Interviewer: The target is glutathione peroxidase from Oceanospirillaceae: MSDKPELPNQLSVNPKSKFYAEEYFEHEIGIRLNGKERNDVEEYCISEGWVKISSPVAKDRFGRPMLVKLKGTVEAYYK

The starting antibody Fv, numbered sequentially along each chain: VH: EVQLVESGGGLVKPGGSLKLSCAASGFDFGWNYMSWVRQTPEKRLEWVAMINIDGSFSYYPDSVKGRFTISRDNAKNTLYLQMSSLRSEDTAMYYCARQRGTTYIDYWGQGTLVTVSA VL: DIQMTQSPASQSASLGESVTITCLASQTIGNEVAWYQQKPGKSPQLLIYAADKLADGVPSRFSGSGSGTKFSFKISSLQAEDFVSYYCQQYLSAYETFGGGTKLEIK

Structure prediction before any mutation:
Amino acid sequence: MSDKPELPNQLSVNPKSKFYAEEYFEHEIGIRLNGKERNDVEEYCISEGWVKISSPVAKDRFGRPMLVKLKGTVEAYYK
Amino acid sequence: EVQLVESGGGLVKPGGSLKLSCAASGFDFGWNYMSWVRQTPEKRLEWVAMINIDGSFSYYPDSVKGRFTISRDNAKNTLYLQMSSLRSEDTAMYYCARQRGTTYIDYWGQGTLVTVSA
Amino acid sequence: DIQMTQSPASQSASLGESVTITCLASQTIGNEVAWYQQKPGKSPQLLIYAADKLADGVPSRFSGSGSGTKFSFKISSLQAEDFVSYYCQQYLSAYETFGGGTKLEIK
């Protein structure tokens, strides 16, 4: 019996997102963008080919970092 | 099973320093925001630090800004709080917390007691 | 700074009764409120988020409501284990704040 569900096309760490799904965070997930591992991905979408990361400089009026979309080939896997 | 285990609390004189650690297990530590929340002897809850998934951003209320530093080591699944210039009003139980993005806390550790007294 | 004013600070009630605890925010915060339970000698535990959504495993006798600035937390049909402390929290701002707490005591 498999103990790791198949990773979805799109997943977010933000509980306000409709792509937030708590069951996927029980196991360590790796994300690559254009073949390079990233540790700063807050949301990904494989079919549309992007990741979202926190902006290093921009924050909204409530202090939350604004997200920046980076396009490319996205791979998600269990480590 | 999610576990958050704090350590490093103790008795310290005003002006002193302490470093708290929080060992995390049972979840993907590197894909979770983390925070420190303290509970005063009067039972008030006060958020004191939050850190994003890779440690590139950290947040502090004015009461501790410049004195406290949150950090994380994702390879060791460990969260830290470096406290300096400690004051008597910093006396509290310090909880390590799993933060859902910049929103609510869904899991709290057991706490570690910090007492600042002459 | 968003202040959360929680009332009452303490409340007595009997088994089987219902109680309501209130938090008032100093500015509108939409539905960005969580409620926590804290048993003596233990850390807080999440009960409700987004003002009215129950966390997994939380009994249905707990409920939340409100939007904007006024938020209510209700326990229906009080059981012995419910006579503990409760806290609200706003998370509209990354600079999060908690209410002062409510201790619920058995009559």

Designer: All structures and binding effects here are computed, not measured, and may be mistaken.

Interviewer: What do VH W31L and I53F do?

Designer: Predicted affinity decreases sharply. Trp31 in CDR-H1 normally nestles among target Leu11, Val13, Phe25, Ile29, Ile31, Val41 and Tyr44, while Ile53 in CDR-H2 meets target Asp40 through Glu42. The mutant has no reliable pose, but leucine may underfill that largely hydrophobic pocket.

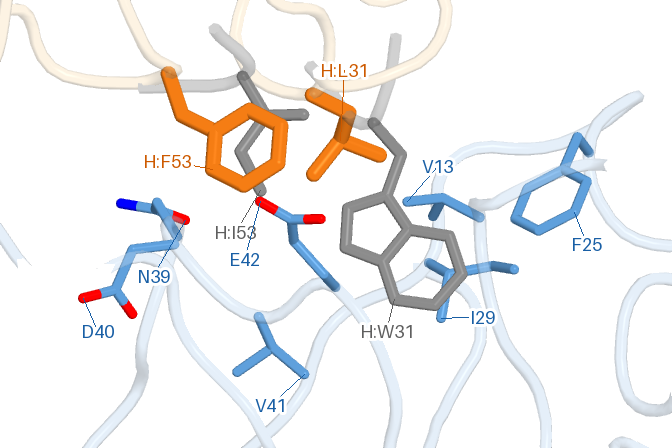
VH W31L and I53F near target Phe25, Ile29 and Val41, with old side chains gray, new ones orange and target residues blue. Only one of the repeated predictions is pictured each time, with dashes for its possible hydrogen bonds; some don't hold up in repeat predictions, and the text doesn't count them.

Interviewer: And VH W31Y and Y33K with VL A94H?

Designer: The modelled interaction gets much weaker, with no dependable placement. Besides Trp31, this replaces Tyr33, which hydrogen-bonds to target Glu42, and CDR-L3's Ala94, which sits against target Gly63. Any of them could be responsible.

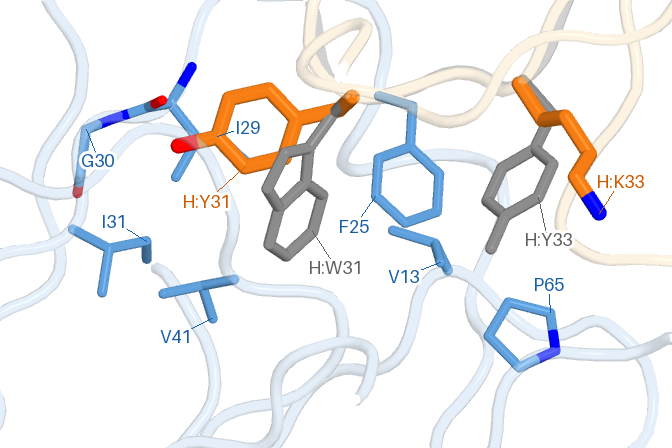
VH W31Y and Y33K overlaid on the incumbent's pose, near target Phe25, Ile29 and Val41.

Interviewer: What about VH R100Y with VL Q27G and L92Y?

Designer: Predicted affinity decreases steeply, and the new contacts are unresolved. In the incumbent, CDR-H3's Arg100 rests on target Pro15 and hydrogen-bonds to Tyr20. VL Leu92 leans on target Phe62, which Gln27 only grazes.

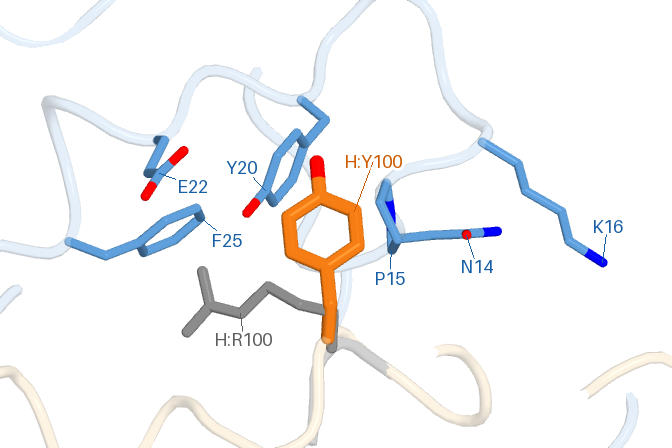
VH R100Y overlaid on the incumbent's pose, near target Pro15, Tyr20 and Glu22.

Interviewer: Suppose VH takes W31F and Y104V.

Designer: The modelled interaction is far weaker, and the pose uncertain. Phenylalanine lacks tryptophan's breadth and ring NH, and valine may not reach target Pro15 as Tyr104 does.

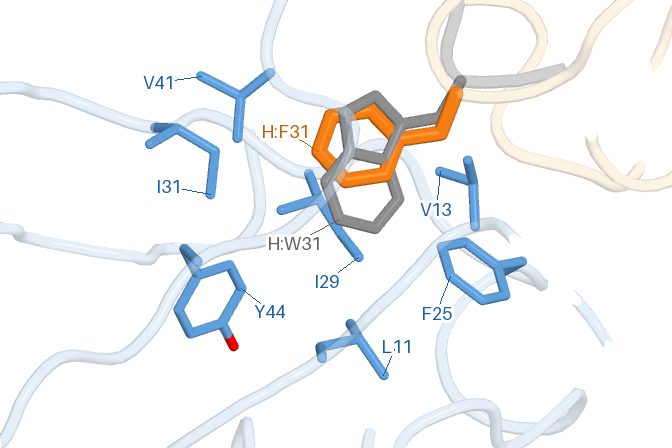
VH W31F among target Val13, Phe25, Ile29, Ile31 and Val41.

Interviewer: How about VH I53L, D54N and R100N?

Designer: Predicted affinity decreases greatly. Asn54 removes a negative charge near target Asp40, but asparagine at 100 may be too short for target Tyr20. With no trustworthy pose, that remains conjecture.

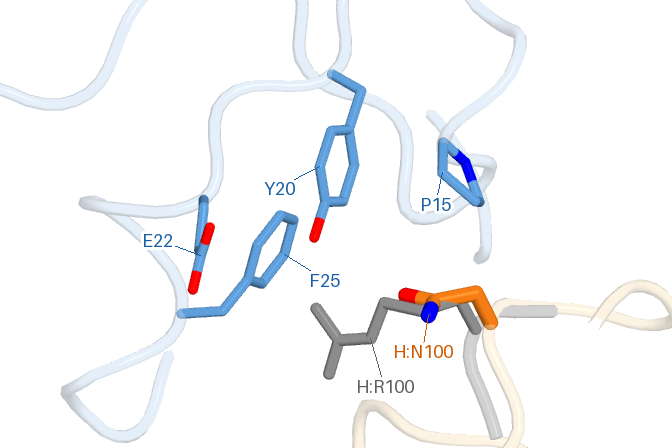
VH R100N near target Pro15, Tyr20 and Glu22.

Interviewer: What follows from VL L92I and E96T?

Designer: The modelled interaction gets much stronger, making this the incumbent. Ile92 keeps leucine's contact with target Phe62 and backbone hydrogen bond to Arg64. Neither residue at 96 steadily touches the target. However, VL Ser93 now bonds to the backbone of target Phe62, and VL Ala94 meets target Arg64, suggesting a better-seated CDR-L3. That comes despite VH Trp31 losing its bond to target Val41 and VH Phe57 leaving target Lys59.

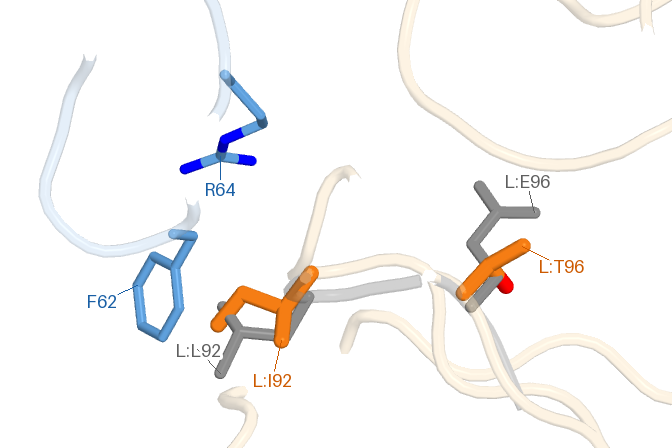
VL L92I and E96T with target Phe62 and Arg64.

Interviewer: From there, VH Y33R and F57N with VL I92L?

Designer: A large decrease in predicted affinity follows, without a credible pose. Arginine could in principle pair with target Glu42, but it replaces Tyr33's packing ring. Small, polar Asn57 probably cannot cover target Ser54 through Pro56 as phenylalanine does.

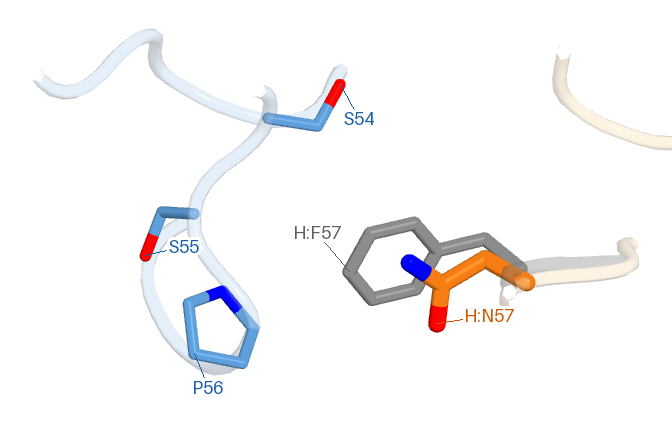
VH F57N overlaid on the incumbent's pose, beside target Ser54, Ser55 and Pro56.

Interviewer: And VH F27N and Y59R with VL E32P?

Designer: The modelled interaction gets far weaker, leaving the placement unclear. Proline cannot reproduce the salt bridges from CDR-L1's Glu32 to target Lys16 and Arg64. Also replaced are Tyr59, which lies on target Pro65, and the marginally engaged Phe27.

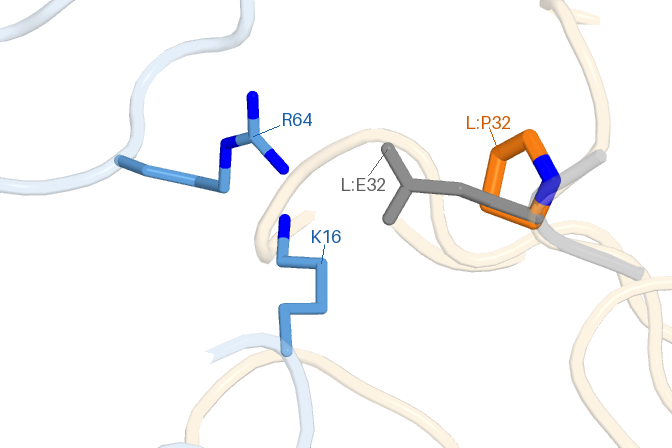
VL E32P overlaid on the incumbent's pose, near target Lys16 and Arg64.

Interviewer: What happens with VL K53N, I92L and T96E?

Designer: Predicted affinity decreases sharply. Restoring Leu92 and Glu96 erases the added Ser93 and Ala94 contacts, and position 92 loses its bond to target Arg64. Position 53 makes no lasting contact either way. This supports the Ile92 and Thr96 pair without separating them.

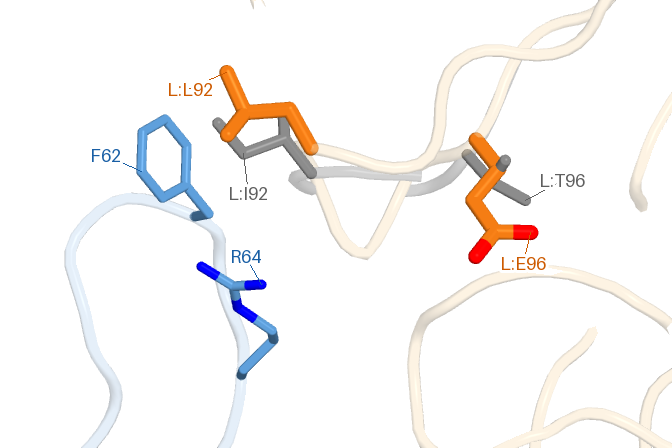
VL I92L and T96E with target Phe62 and Arg64.

Interviewer: How do VH Y33P and Y104P with VL A94S fare?

Designer: The modelled interaction is much weaker, and no pose is convincing. The prolines remove rings that meet target Glu42 and Pro15, and may distort their loops. Serine's effect beside target Gly63 and Arg64 is unknown.

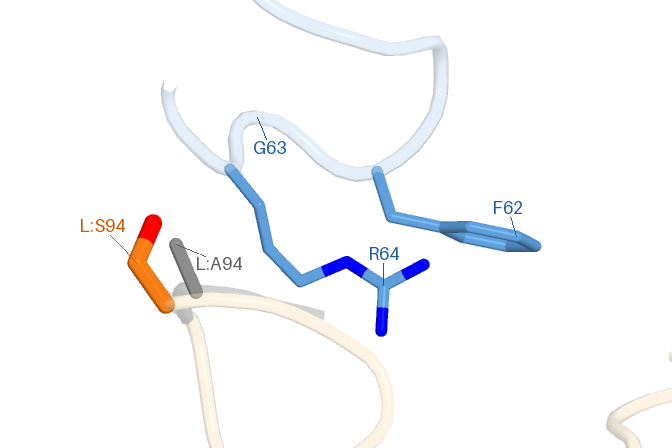
VL A94S overlaid on the incumbent's pose, beside target Phe62, Gly63 and Arg64.

Interviewer: What about VH D28G, N32A and F57L?

Designer: Predicted affinity increases greatly, and this becomes the incumbent. Gly28 gives up aspartate's packing and its bond to target Ile29, but retains the backbone bond to target Phe25. The backbones of VH Phe29 and Gly30 now bond to target Glu28, so removing a nearby negative charge may let CDR-H1 settle. Leu57 trades target Ser54 through Pro56 for Pro65, while position 32 has no steady contact. The credit cannot be divided.

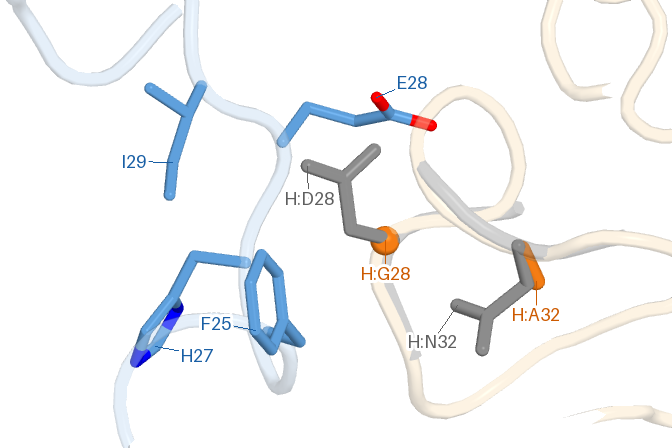
VH D28G and N32A with target Phe25, His27, Glu28 and Ile29.

Interviewer: Then VH F27G with VL E32Q and I92Y?

Designer: The modelled interaction gets far weaker. Neutral Gln32 still touches target Lys16 but forms neither salt bridge, whereas Tyr92 preserves isoleucine's contacts. CDR-H1 also rearranges, losing bonds from Gly28, Gly30 and Trp31, perhaps because Phe27 braces the loop.

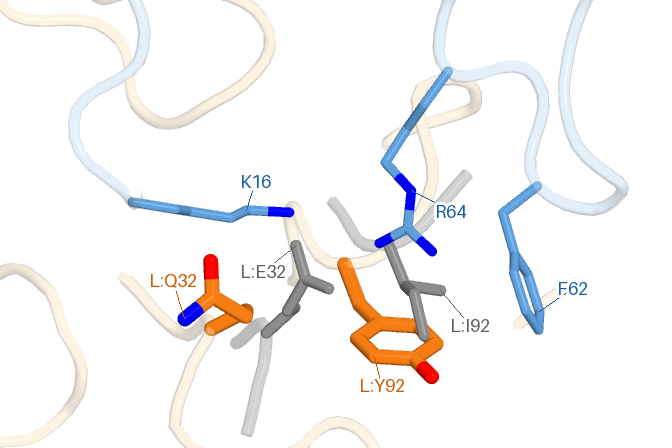
VL I92Y and E32Q near target Lys16, Phe62 and Arg64.

Interviewer: And VH G30A, I53S and L57M?

Designer: Predicted affinity decreases substantially. Ala30 keeps the backbone bond to target Glu28, and Met57 adds contact with target Ser54 through Pro56. Ser53, though, only brushes target Glu42, where isoleucine presses on both Asp40 and Glu42. That lost bulk is a plausible cause.

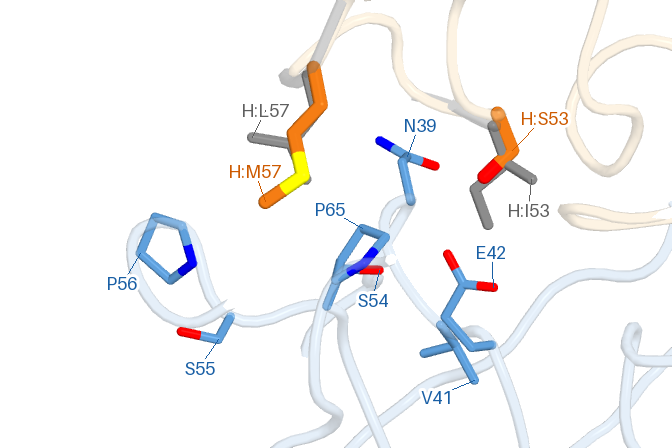
VH L57M and I53S near target Glu42, Pro56 and Pro65.

Interviewer: What do VL N31D, E32D and A94I bring?

Designer: Predicted affinity is essentially unchanged, so the incumbent stays. Shorter Asp32 keeps the salt bridge to target Lys16 but not Arg64. Ile94 makes the same contacts as alanine, and position 31 stays unengaged.

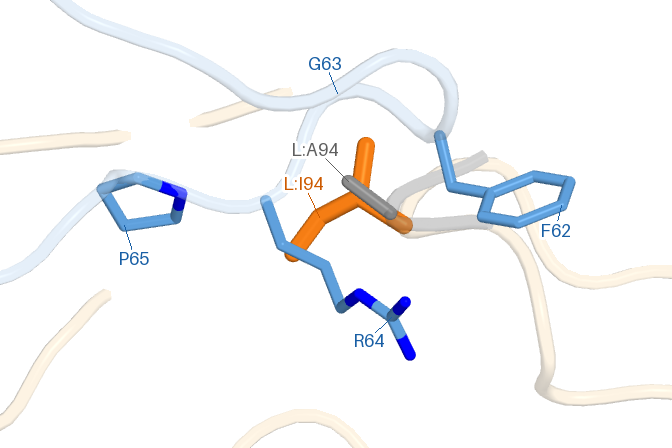
VL A94I beside target Phe62, Gly63 and Arg64.

Interviewer: And VH G30S and G101S with VL E32D?

Designer: The modelled interaction gets stronger, giving a new incumbent. Ser30 adds a side-chain hydrogen bond to target Glu28. Ser101 fits against target Val13 and Asn14, where glycine hardly touches anything. VL Asp32 again bridges only to target Lys16, so the serines are the likelier contributors. VH Tyr59 also gains a bond to the backbone of target Gly63.

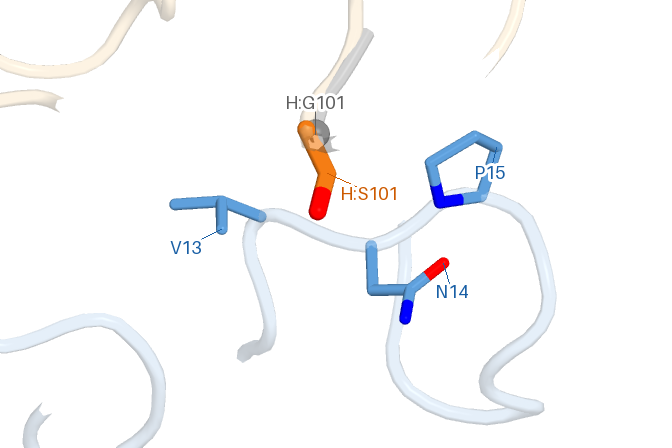
VH G101S beside target Val13, Asn14 and Pro15.

Interviewer: What about VH F27Y, S30K and Y59N?

Designer: Predicted affinity decreases. Lys30 swaps the bonds to target Glu28 for one to Asn39, and brings positive charge near target Lys79. Asn59 bonds to target Lys59 but loses Gly63, while Tyr27 remains peripheral. The replacement bonds apparently fail to compensate.

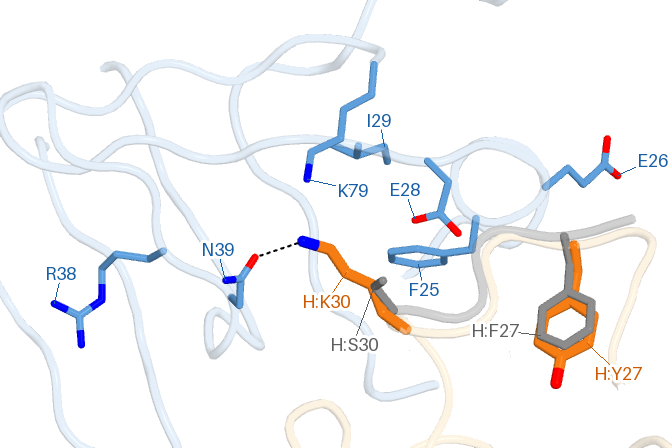
VH S30K and F27Y near target Glu28, Asn39 and Lys79.

Interviewer: How about VH L57Y, Y59F and Y104V?

Designer: The modelled interaction gets much weaker. Tyr57 takes over the bond to target Gly63, which Phe59 cannot make without a hydroxyl. Val104 loses target Pro15, and the added VL Ser93 and Ala94 contacts disappear, so the cost may be spread across several loops.

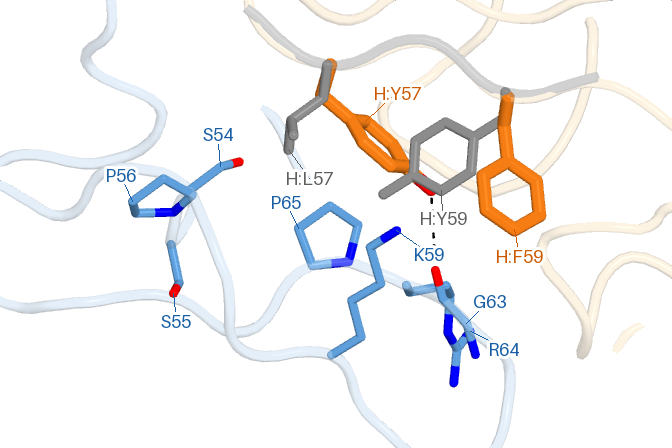
VH L57Y and Y59F near target Lys59, Gly63 and Pro65.

Interviewer: And VH F29L with S30D?

Designer: Predicted affinity decreases. Asp30 forms a salt bridge with target Lys79, but both positions lose their bonds to target Glu28, which aspartate probably repels.

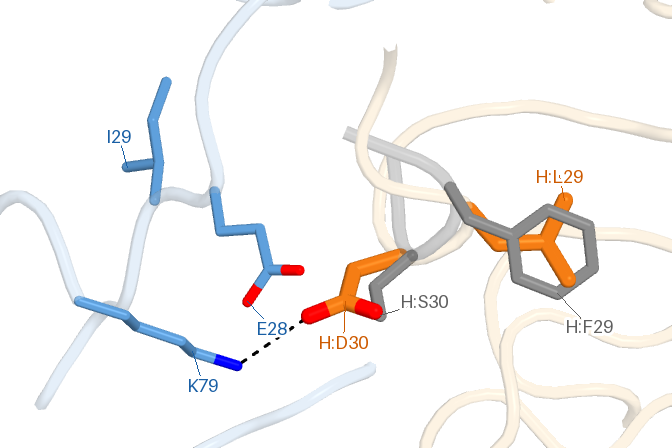
VH S30D and F29L near target Glu28, Ile29 and Lys79.

Interviewer: Which design comes out best?

Designer: The one carrying VH D28G, G30S, N32A, F57L and G101S with VL E32D, L92I and E96T. Its modelled interaction is far stronger than the start's, and its pose is confidently predicted: VH: EVQLVESGGGLVKPGGSLKLSCAASGFGFSWAYMSWVRQTPEKRLEWVAMINIDGSLSYYPDSVKGRFTISRDNAKNTLYLQMSSLRSEDTAMYYCARQRSTTYIDYWGQGTLVTVSA VL: DIQMTQSPASQSASLGESVTITCLASQTIGNDVAWYQQKPGKSPQLLIYAADKLADGVPSRFSGSGSGTKFSFKISSLQAEDFVSYYCQQYISAYTTFGGGTKLEIK

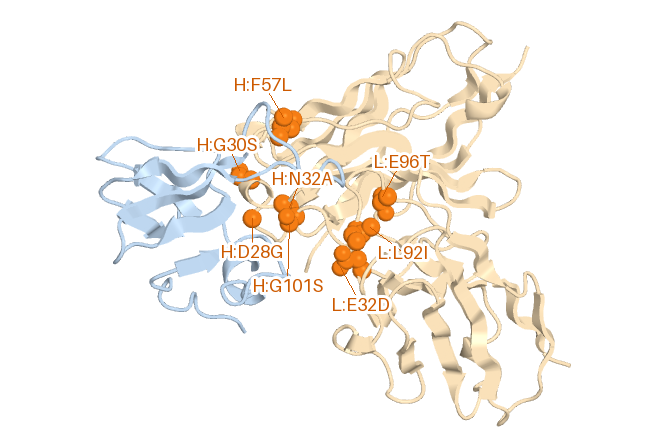
The final complex, with the target pale blue, the binder pale orange and side chains differing from the start as orange spheres.

Interviewer: What does this target want from a binder?

Designer: Reading across combined changes, the predictions favor VH Trp31 in the hydrophobic pocket, supported by Gly28, Phe29 and Ser30 hydrogen-bonding to target Phe25 and Glu28. They favor VH Tyr33 and bulky Ile53 along target Asp40 through Glu42, Leu57 on target Pro65, and Tyr59's hydroxyl at target Gly63. In CDR-H3, they favor Arg100 reaching target Tyr20 and Glu22, small Ser101 at target Val13, and aromatic Tyr104 on target Pro15.

In VL, they favor an acid at 32 facing target Lys16, and Ile92 with Thr96, alongside CDR-L3 hydrogen bonds to target Phe62 and Arg64. They argue against shrinking VH Trp31 or Ile53, charging VH position 30, neutralizing VL position 32, or putting proline at these loop contacts.